Mutating a nanobody against a GYD domain-containing protein

Target, a GYD domain-containing protein from Nitrobacteraceae: MHFCLTGQYTPRALNAILENPKTDRQEAARKLIEAAGGKLISMFSVAADGPGVLVIFDVPDPGAAPAISGLTVTAGTLQNVKLTRLFTQDEIKQVRQNAAKLRSSYTPPGS

Starting nanobody, numbered sequentially along the chain: QVQLQESGGGLVQAGGSLRLSCAASGRTDSLYIMGWFRQAPGTEREFVAAIELAYGLSYYADSVKGRFTISIDKAKNTVYLQMNSLKPEDTAVYYCAAMRDGDYSYGYDYWGQGTQVTVSS

The predicted pose of the binder on its target:
Amino acid sequence: MHFCLTGQYTPRALNAILENPKTDRQEAARKLIEAAGGKLISMFSVAADGPGVLVIFDVPDPGAAPAISGLTVTAGTLQNVKLTRLFTQDEIKQVRQNAAKLRSSYTPPGS
Amino acid sequence: QVQLQESGGGLVQAGGSLRLSCAASGRTDSLYIMGWFRQAPGTEREFVAAIELAYGLSYYADSVKGRFTISIDKAKNTVYLQMNSLKPEDTAVYYCAAMRDGDYSYGYDYWGQGTQVTVSS
């Protein structure tokens, strides 16, 4: 199951990064995601509403995704965290096929 | 709020099949994901399979792909785990679990009491 996690570093986390600016935040994210049985797909730093991250990952257990995002908040690493469910192209095809099976049971506006 | 009741466990020979059921009762309209976990003695609980209720998408641990199938009967609020080609290493207590929809969920909120599956060689 694929997810995108976005968040902003807290002031505490930014101060810690400035004390050790060579810290490998991608390796830290990979270790956490792998401990949950998942795989890190991509990680980017973002400069939107302050320094933050965008992390794309997959997990076999969908319950691991909110645990990962929640841990980043309770550990004081990220704030304003958003967890977005991503569909692969194979998954979205299956969703479309399921929706197509429901068409006869749906009356759209203007029919 | 939500109660989960597993059934269908038992003893089976290697290569055999079992079908587990998990009936959900109470306030089931907020459930987003239902799934199965298992725990063998002396091990940590491990993920087996899950189904995303809104989209009907299913997910499997690598160790069970191609052998196990998760499904739902929404009319009965019941999730099934069809377990085929069973191996002795599938021996465990199987737990049903459910997760609510919400941005602040930290994982599975509801758990069943478990059903024993024993696969003899």

All structures and binding effects described here came from computation rather than measurement.

1. The first variant combined Y59L in CDR2 with Y106D in CDR3. It underperformed in silico against the starting design, which remained the incumbent, the best design so far. Binder Tyr59 had rested against target Met1 and hydrogen-bonded to target Arg85 and Glu91, while binder Tyr106 had covered target Gly70. Leucine cannot form those side-chain bonds, and aspartate offers charge in place of a ring. The variant could not be placed reliably, so either loss might have mattered.

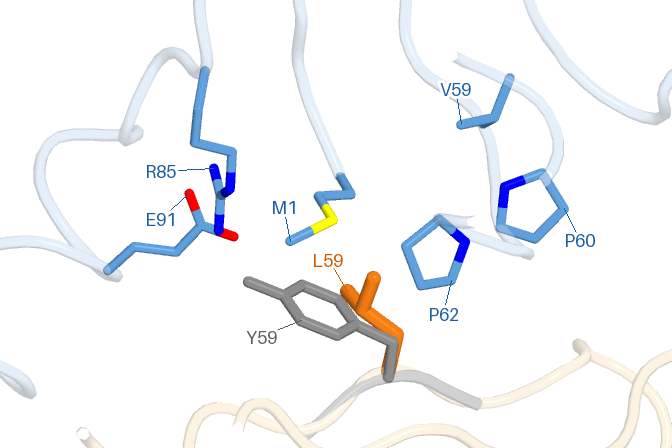
Y59L, laid onto the incumbent's pose near target Met1, Arg85 and Glu91, with the old side chain gray, the new one orange and target residues blue. Here and below, any dashes link polar atoms that lie close in one sampled model; a bond that most other predictions lack is treated as absent in the text.

2. Y106F, on its own, left predicted affinity about the same, and the incumbent stayed. Phenylalanine still lay against target Gly70 and also reached target Thr74. Glycine has no side chain, so it leaves a helix surface open for a flat ring to rest on. The tyrosine hydroxyl appeared dispensable here.

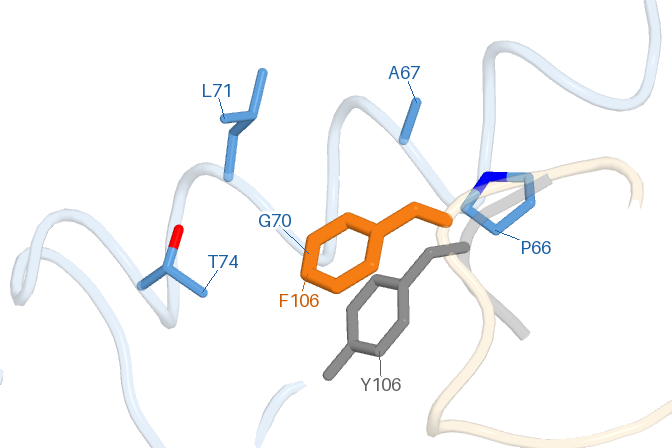
Y106F beside target Pro66, Gly70 and Thr74.

3. With L57D in CDR2 and G107E and Y108H in CDR3, the nanobody was predicted to bind more weakly. Binder Leu57 had nestled among target Phe87, Glu91, Gln94 and Val95. Binder Gly107 had grazed target Gly63 and Pro66, and binder Tyr108 had contacted target Gly63 and hydrogen-bonded to target Asp61. No dependable pose emerged. Adding acids near the target's own acids may have been unfavorable, but the mutations could not be judged separately.

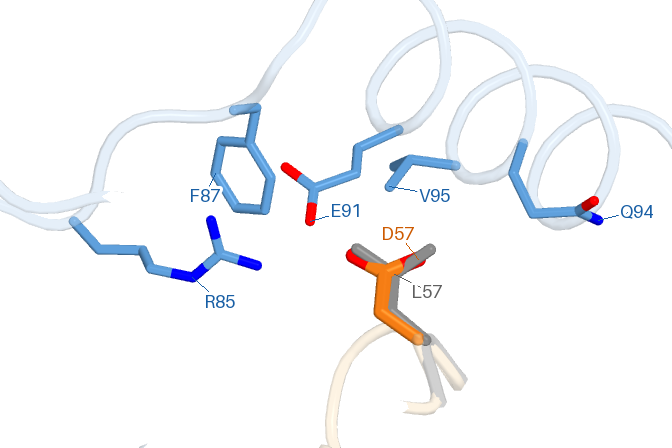
L57D, laid onto the incumbent's pose near target Phe87, Glu91, Gln94 and Val95.

4. Y59R and Y108F came next, and together they were predicted to diminish binding. Phenylalanine lacks the hydroxyl that lets tyrosine donate a hydrogen bond, as binder Tyr108 had done to target Asp61. Arginine replaced the ring that had bridged target Arg85 and Glu91 with a flexible, positive side chain. The binding mode became uncertain, and neither mutation could be singled out.

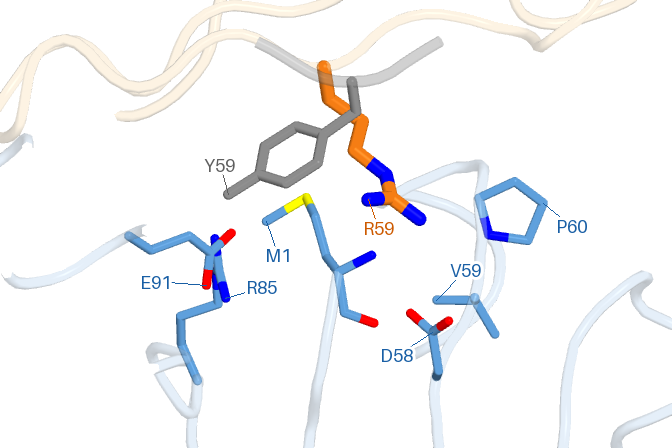
Y59R near target Met1, Pro60, Arg85 and Glu91.

5. The single mutation L57Y lowered predicted affinity. Leucine had fitted between target Phe87 and the helix bearing target Glu91, Gln94 and Val95, whereas tyrosine gave no trustworthy placement. The site probably suited a compact, branched hydrocarbon better than a long, rigid ring.

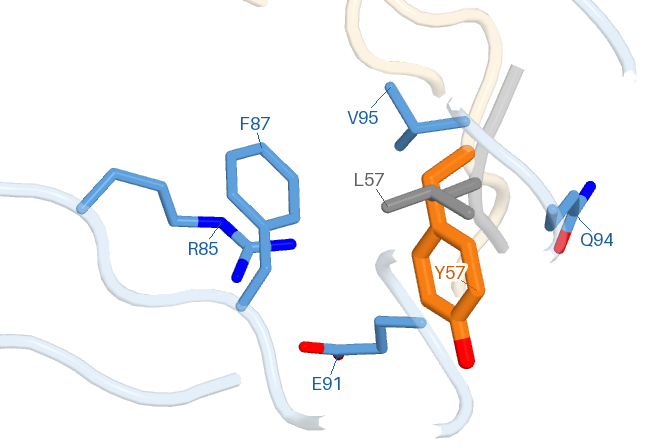
L57Y among target Phe87, Glu91, Gln94 and Val95.

6. This variant carried I33A in CDR1 with D101R and G107N in CDR3. The modelled interface deteriorated, and no pose was well supported. Binder Ile33 had touched target Met1 and Pro62, while binder Asp101 had made no consistent contact. Asparagine added a side chain where binder Gly107 passed close to target Gly63 and Pro66. Crowding was one possible cause, although the smaller residue at 33 and the charge reversal at 101 were not ruled out.

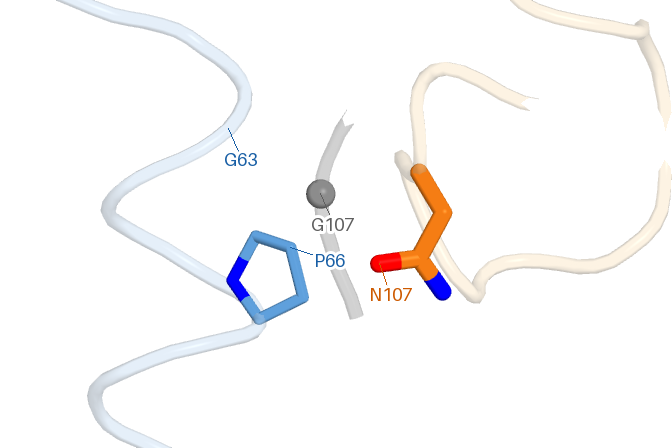
G107N near target Gly63 and Pro66.

7. L57D was then tested alone, and it underperformed in silico, again without a reliable pose. This mutation was therefore unfavorable even without its partners from variant 3. Aspartate is close to leucine in size and shape, so chemistry was the likelier problem. It would have set a charge against target Phe87 and Val95, next to the like charge of target Glu91.

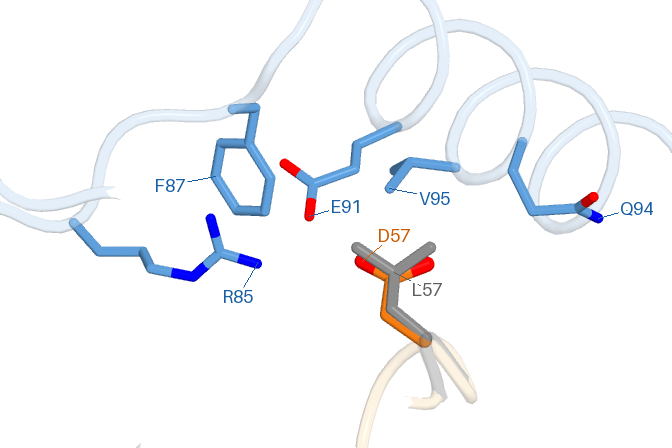
L57D, laid onto the incumbent's pose beside target Phe87, Glu91 and Val95.

8. Pairing L57K with Y59F produced a variant predicted to bind more weakly. Lysine might in principle have paired with target Glu91, but it gave up leucine's branched surface against target Phe87 and Val95. Phenylalanine at binder position 59 could not hydrogen-bond to target Arg85 or Glu91. With the placement unresolved, the share of each mutation was unknown.

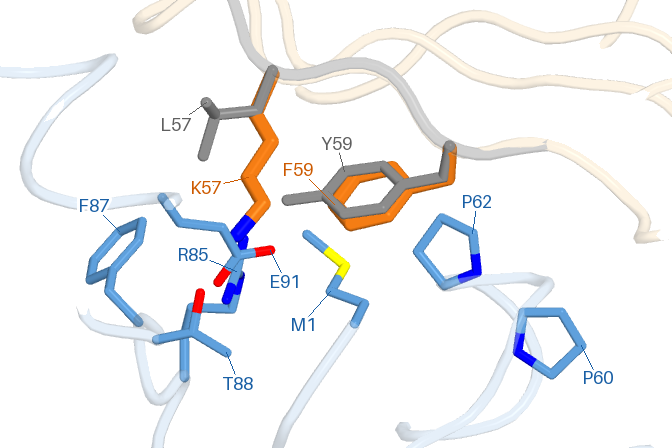
Y59F and L57K, laid onto the incumbent's pose near target Met1, Arg85, Phe87 and Glu91.

9. Y59W and Y108W made little difference to predicted affinity and were not retained. Binder Trp59 lay against target Met1 and Arg85 and kept a hydrogen bond to target Glu91. Binder Trp108 kept the bond to target Asp61 and covered target Pro62 and Gly63. Tryptophan, like tyrosine, combines a ring with a hydrogen-bond donor, which may explain the tolerance. Nearby, binder Tyr104 gained contact with target Phe3 while binder Tyr106 left target Gly70.

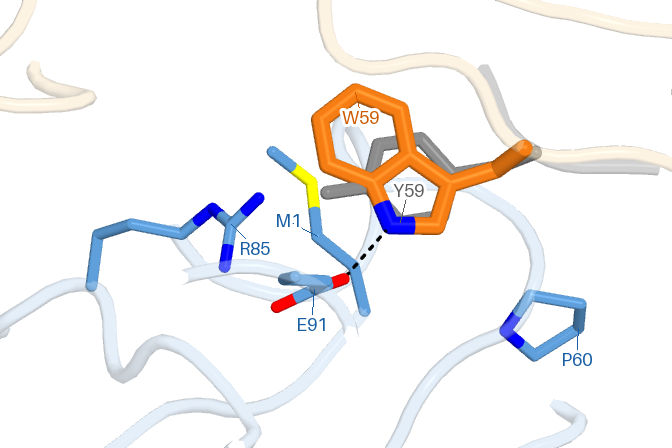
Y59W near target Met1, Pro60, Arg85 and Glu91.

10. M99I, in CDR3, outperformed the starting design in silico and became the incumbent. Methionine had pressed against target Gly63 and Pro66, yet isoleucine only brushed target Pro62 and Gly63, so its own contacts did not explain the gain. Elsewhere, binder Tyr104 picked up target Phe3 and binder Tyr106 lost target Gly70. The branched side chain may have reshaped the loop, although similar shifts had brought no net benefit in variant 9.

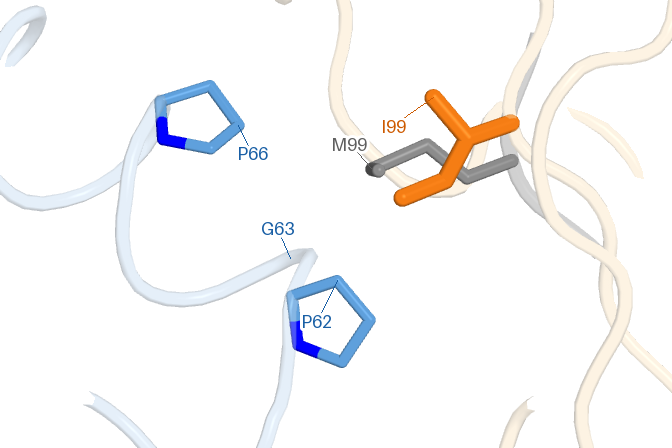
M99I beside target Pro62, Gly63 and Pro66.

11. Y55N, Y59F and Y108Q were introduced together, and predicted affinity decreased sharply. Binder Tyr55, in CDR2, had leaned on target Phe87 and Val95, with a backbone-mediated hydrogen bond to target Asn98. The variant removed that ring, the hydroxyl at 59 and the ring that had covered target Gly63 from position 108. It had no credible pose, perhaps because several parts of the interface were disturbed at once.

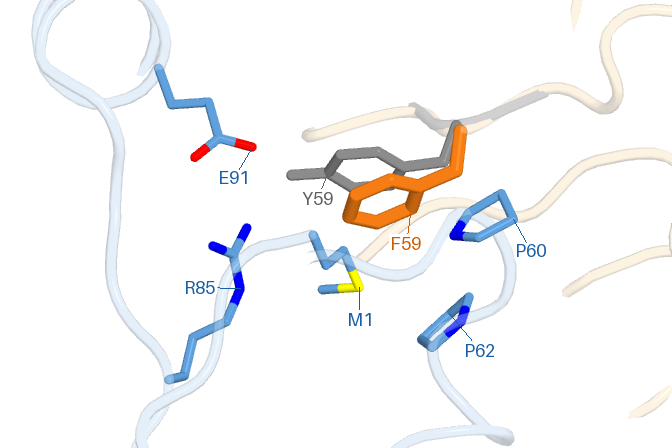
Y59F, laid onto the incumbent's pose near target Met1, Arg85 and Glu91.

12. With Y55E and the CDR3 mutation D103Y, the modelled interface deteriorated greatly, and the nanobody could not be positioned with confidence. Binder Asp103 had had no stable partner on the target. Glutamate at 55 would have offered charge to the nonpolar target residues Phe87 and Val95. That mismatch was a plausible cause, though an effect of Tyr103 on the binder's loop remained possible.

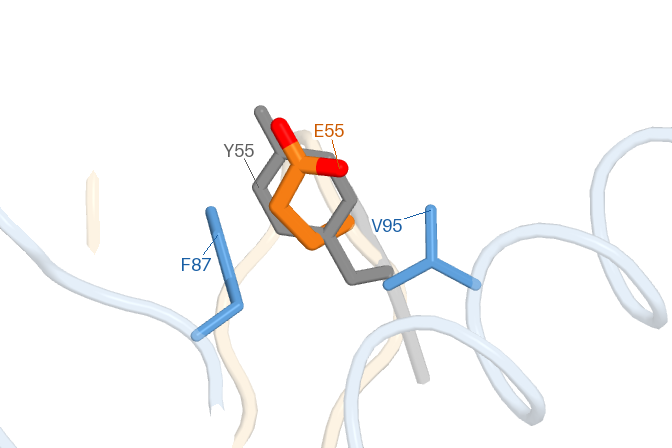
Y55E next to target Phe87 and Val95.

13. The CDR3 pair Y104W and Y106F was predicted to bind much more weakly. In the incumbent, binder Tyr104 had rested on target Phe3, Leu83 and Arg85, while binder Tyr106 only skimmed target Pro66. The variant's pose was unreliable. Because Y106F had been neutral in variant 2, suspicion fell on the bulkier tryptophan, though that earlier test had lacked Ile99.

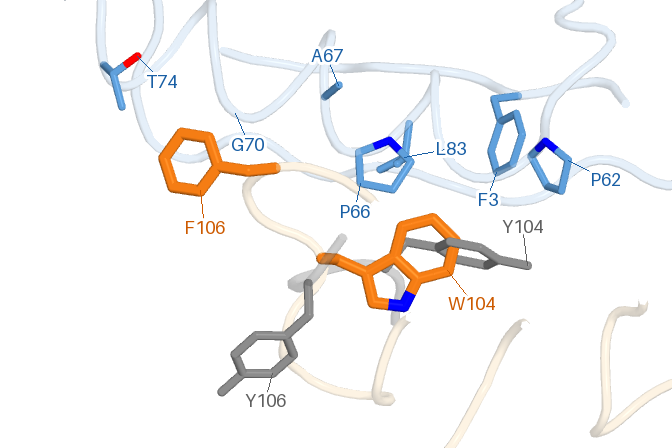
Y104W and Y106F near target Phe3, Pro66, Gly70 and Leu83.

14. Y59R, this time with G102L in CDR3, was predicted to boost binding, and both mutations joined Ile99 in the new incumbent. Binder Arg59 gave up tyrosine's bonds to target Arg85 and Glu91. It instead lay along target Met1 and Pro60 and hydrogen-bonded to the Pro60 backbone. Binder Leu102 reached target Phe3, Pro66 and Leu83, a nonpolar patch well suited to leucine, where glycine had made no lasting contact. Binder Tyr104 lost target Phe3, but binder Asp103 bonded to the backbone of target Leu83, binder Tyr106 returned to target Gly70, and framework Phe37 met target Asp61. Neither mutation was isolated, and variant 4 had shown that Arg59 did not guarantee a gain.

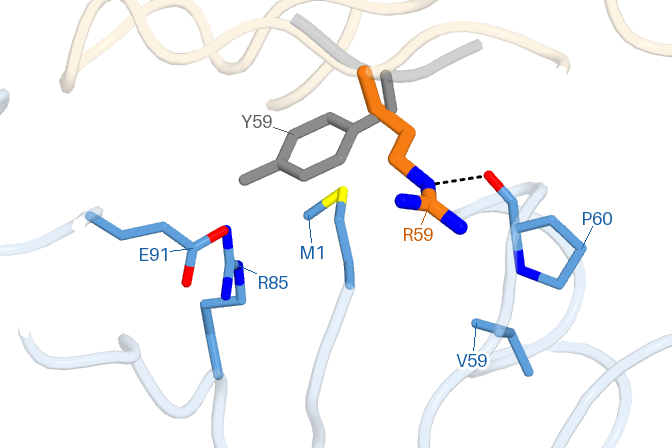
Y59R beside target Met1, Pro60, Arg85 and Glu91.

15. The next variant combined I33S, Y106G and G107I, and it underperformed the incumbent in silico by a wide margin. Binder Ser33 still touched target Pro62. Glycine at 106, however, lost the contact with target Gly70 and merely grazed target Pro66, while binder Ile107 pressed on target Ala67. The bond from binder Asp103 to the target Leu83 backbone disappeared, as did the contact of framework Phe47 with target Pro62. Moving bulk from 106 to 107 may have unseated CDR3.

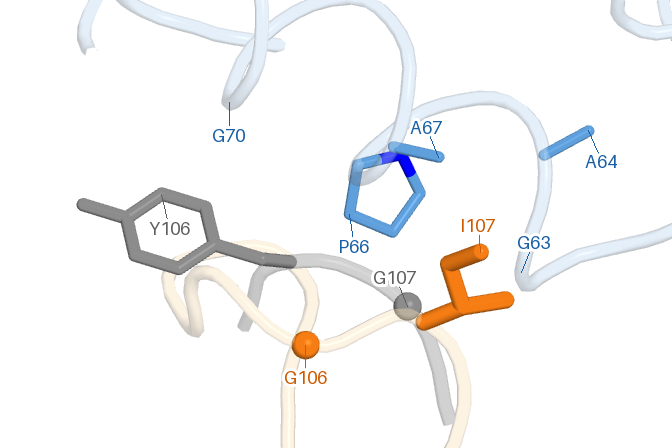
Y106G and G107I near target Gly63, Pro66, Ala67 and Gly70.

16. When I33A, I99L and Y108W were combined, predicted affinity increased, and all three were carried forward. Binder Ala33 kept the contact with target Pro62. Binder Leu99 settled against target Pro62 and Pro66, which isoleucine had touched only lightly. Binder Trp108 preserved the hydrogen bond to target Asp61 and spread over target Pro62 as well as Gly63. Framework Phe37 and Phe47 lost contact with target Asp61 and Pro62, respectively. Closer nonpolar packing around the prolines may have outweighed those losses, but the credit belonged to the set.

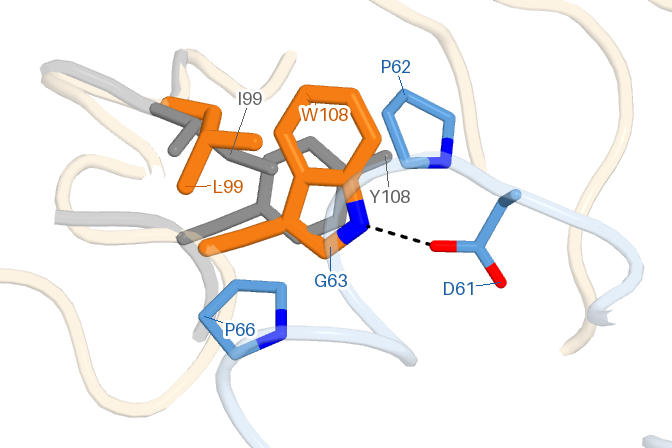
Y108W and I99L around target Asp61, Pro62, Gly63 and Pro66.

17. G107P, by itself, was predicted to diminish binding greatly. Glycine had only skirted target Gly63, Pro66 and Ala67, and proline made firmer contact with Gly63 and Ala67. At the same time, binder Leu99 lost target Pro66, binder Leu102 lost target Leu83, and binder Tyr106 lost target Gly70. Proline's bulk or its restricted backbone probably displaced the loop, so that a local gain in contact cost packing elsewhere.

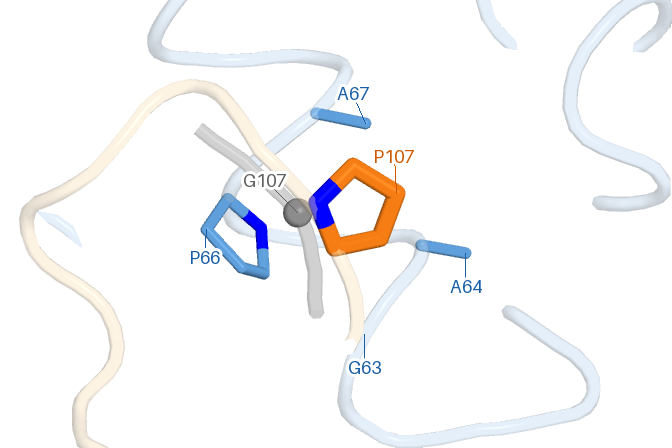
G107P against target Gly63, Pro66 and Ala67.

18. D101S left the modelled interface about as good as before and was not adopted. Binder Asp101 had not engaged the target consistently, and serine came only into faint contact with target Pro66. The negative charge at this position seemed to contribute little.

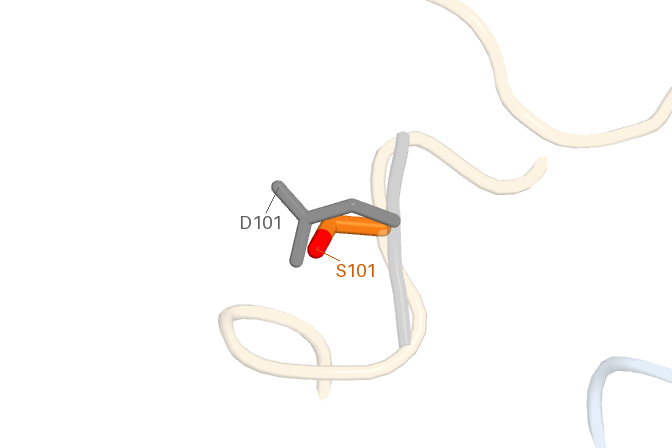
D101S, with no target residue close enough to be drawn.

19. With E52D in CDR2 and G107Y in CDR3, predicted affinity decreased steeply, and the incumbent stayed. The shorter binder Asp52 kept glutamate's salt bridge to target Arg85 but no longer touched target Met1. Binder Tyr107 hydrogen-bonded to target Asp61 and contacted target Gly63 and Ala64. Binder Tyr32, Phe37 and Phe47 also gained contacts, but binder Ala33 and Leu99 came away from target Pro62, and binder Arg59 lost its bond to the target Pro60 backbone. The ring may have wedged the partners into a poorer fit, although E52D could also have contributed.

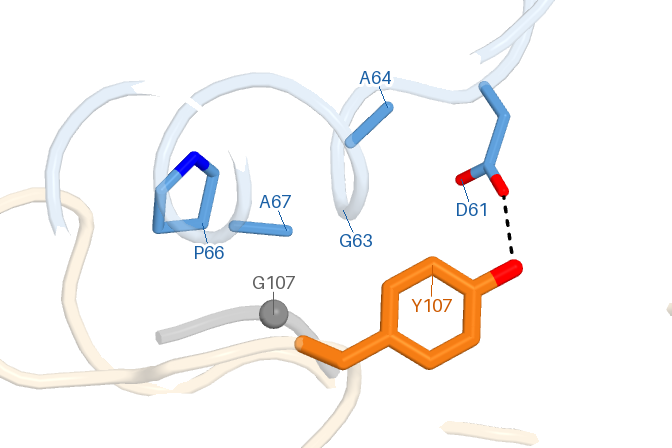
G107Y near target Asp61, Gly63, Ala64 and Pro66.

The best design overall was variant 16, which differed from the start by I33A, Y59R, M99L, G102L and Y108W. It was predicted to bind far more tightly than the starting nanobody, with moderate confidence in the modelled interface.

Its sequence: QVQLQESGGGLVQAGGSLRLSCAASGRTDSLYAMGWFRQAPGTEREFVAAIELAYGLSRYADSVKGRFTISIDKAKNTVYLQMNSLKPEDTAVYYCAALRDLDYSYGWDYWGQGTQVTVSS

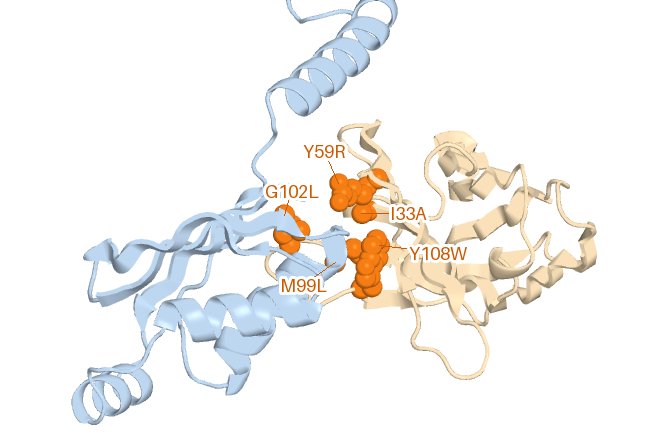
The whole final complex, with the target pale blue, the binder pale orange and the side chains that differ from the start shown as orange spheres.

Around target Pro62, Gly63 and Pro66, the predictions favored close nonpolar packing, supplied by binder Ala33, Ala50, Leu99 and Trp108, with framework Phe47 against target Pro60 and Asp61. Position 108 did best with a large ring able to donate a hydrogen bond to target Asp61, either tyrosine or tryptophan. Binder Leu102 covered target Phe3 and Leu83, and an aromatic ring at 106 suited target Gly70. The preferences for Ala33, Arg59, Leu99, Leu102 and Trp108 all rested on combined mutations.

On the CDR2 side, the predictions favored keeping Tyr55 and Leu57 against target Phe87 and Val95, and Glu52 in its salt bridge with target Arg85. At binder position 59, the tolerated side chains all lay against target Met1 and made a hydrogen bond: tyrosine or tryptophan to target Glu91, or arginine, in the presence of Ile99 or Leu99 and of Leu102, to the target Pro60 backbone.

The predictions argued against charge or a large ring at binder position 57 and, less directly, against losing the ring at 55 or enlarging the one at 104. They also favored leaving Gly107 alone. Every variant that replaced it underperformed in silico, even when the new side chain made contacts of its own, although only proline was tested in isolation.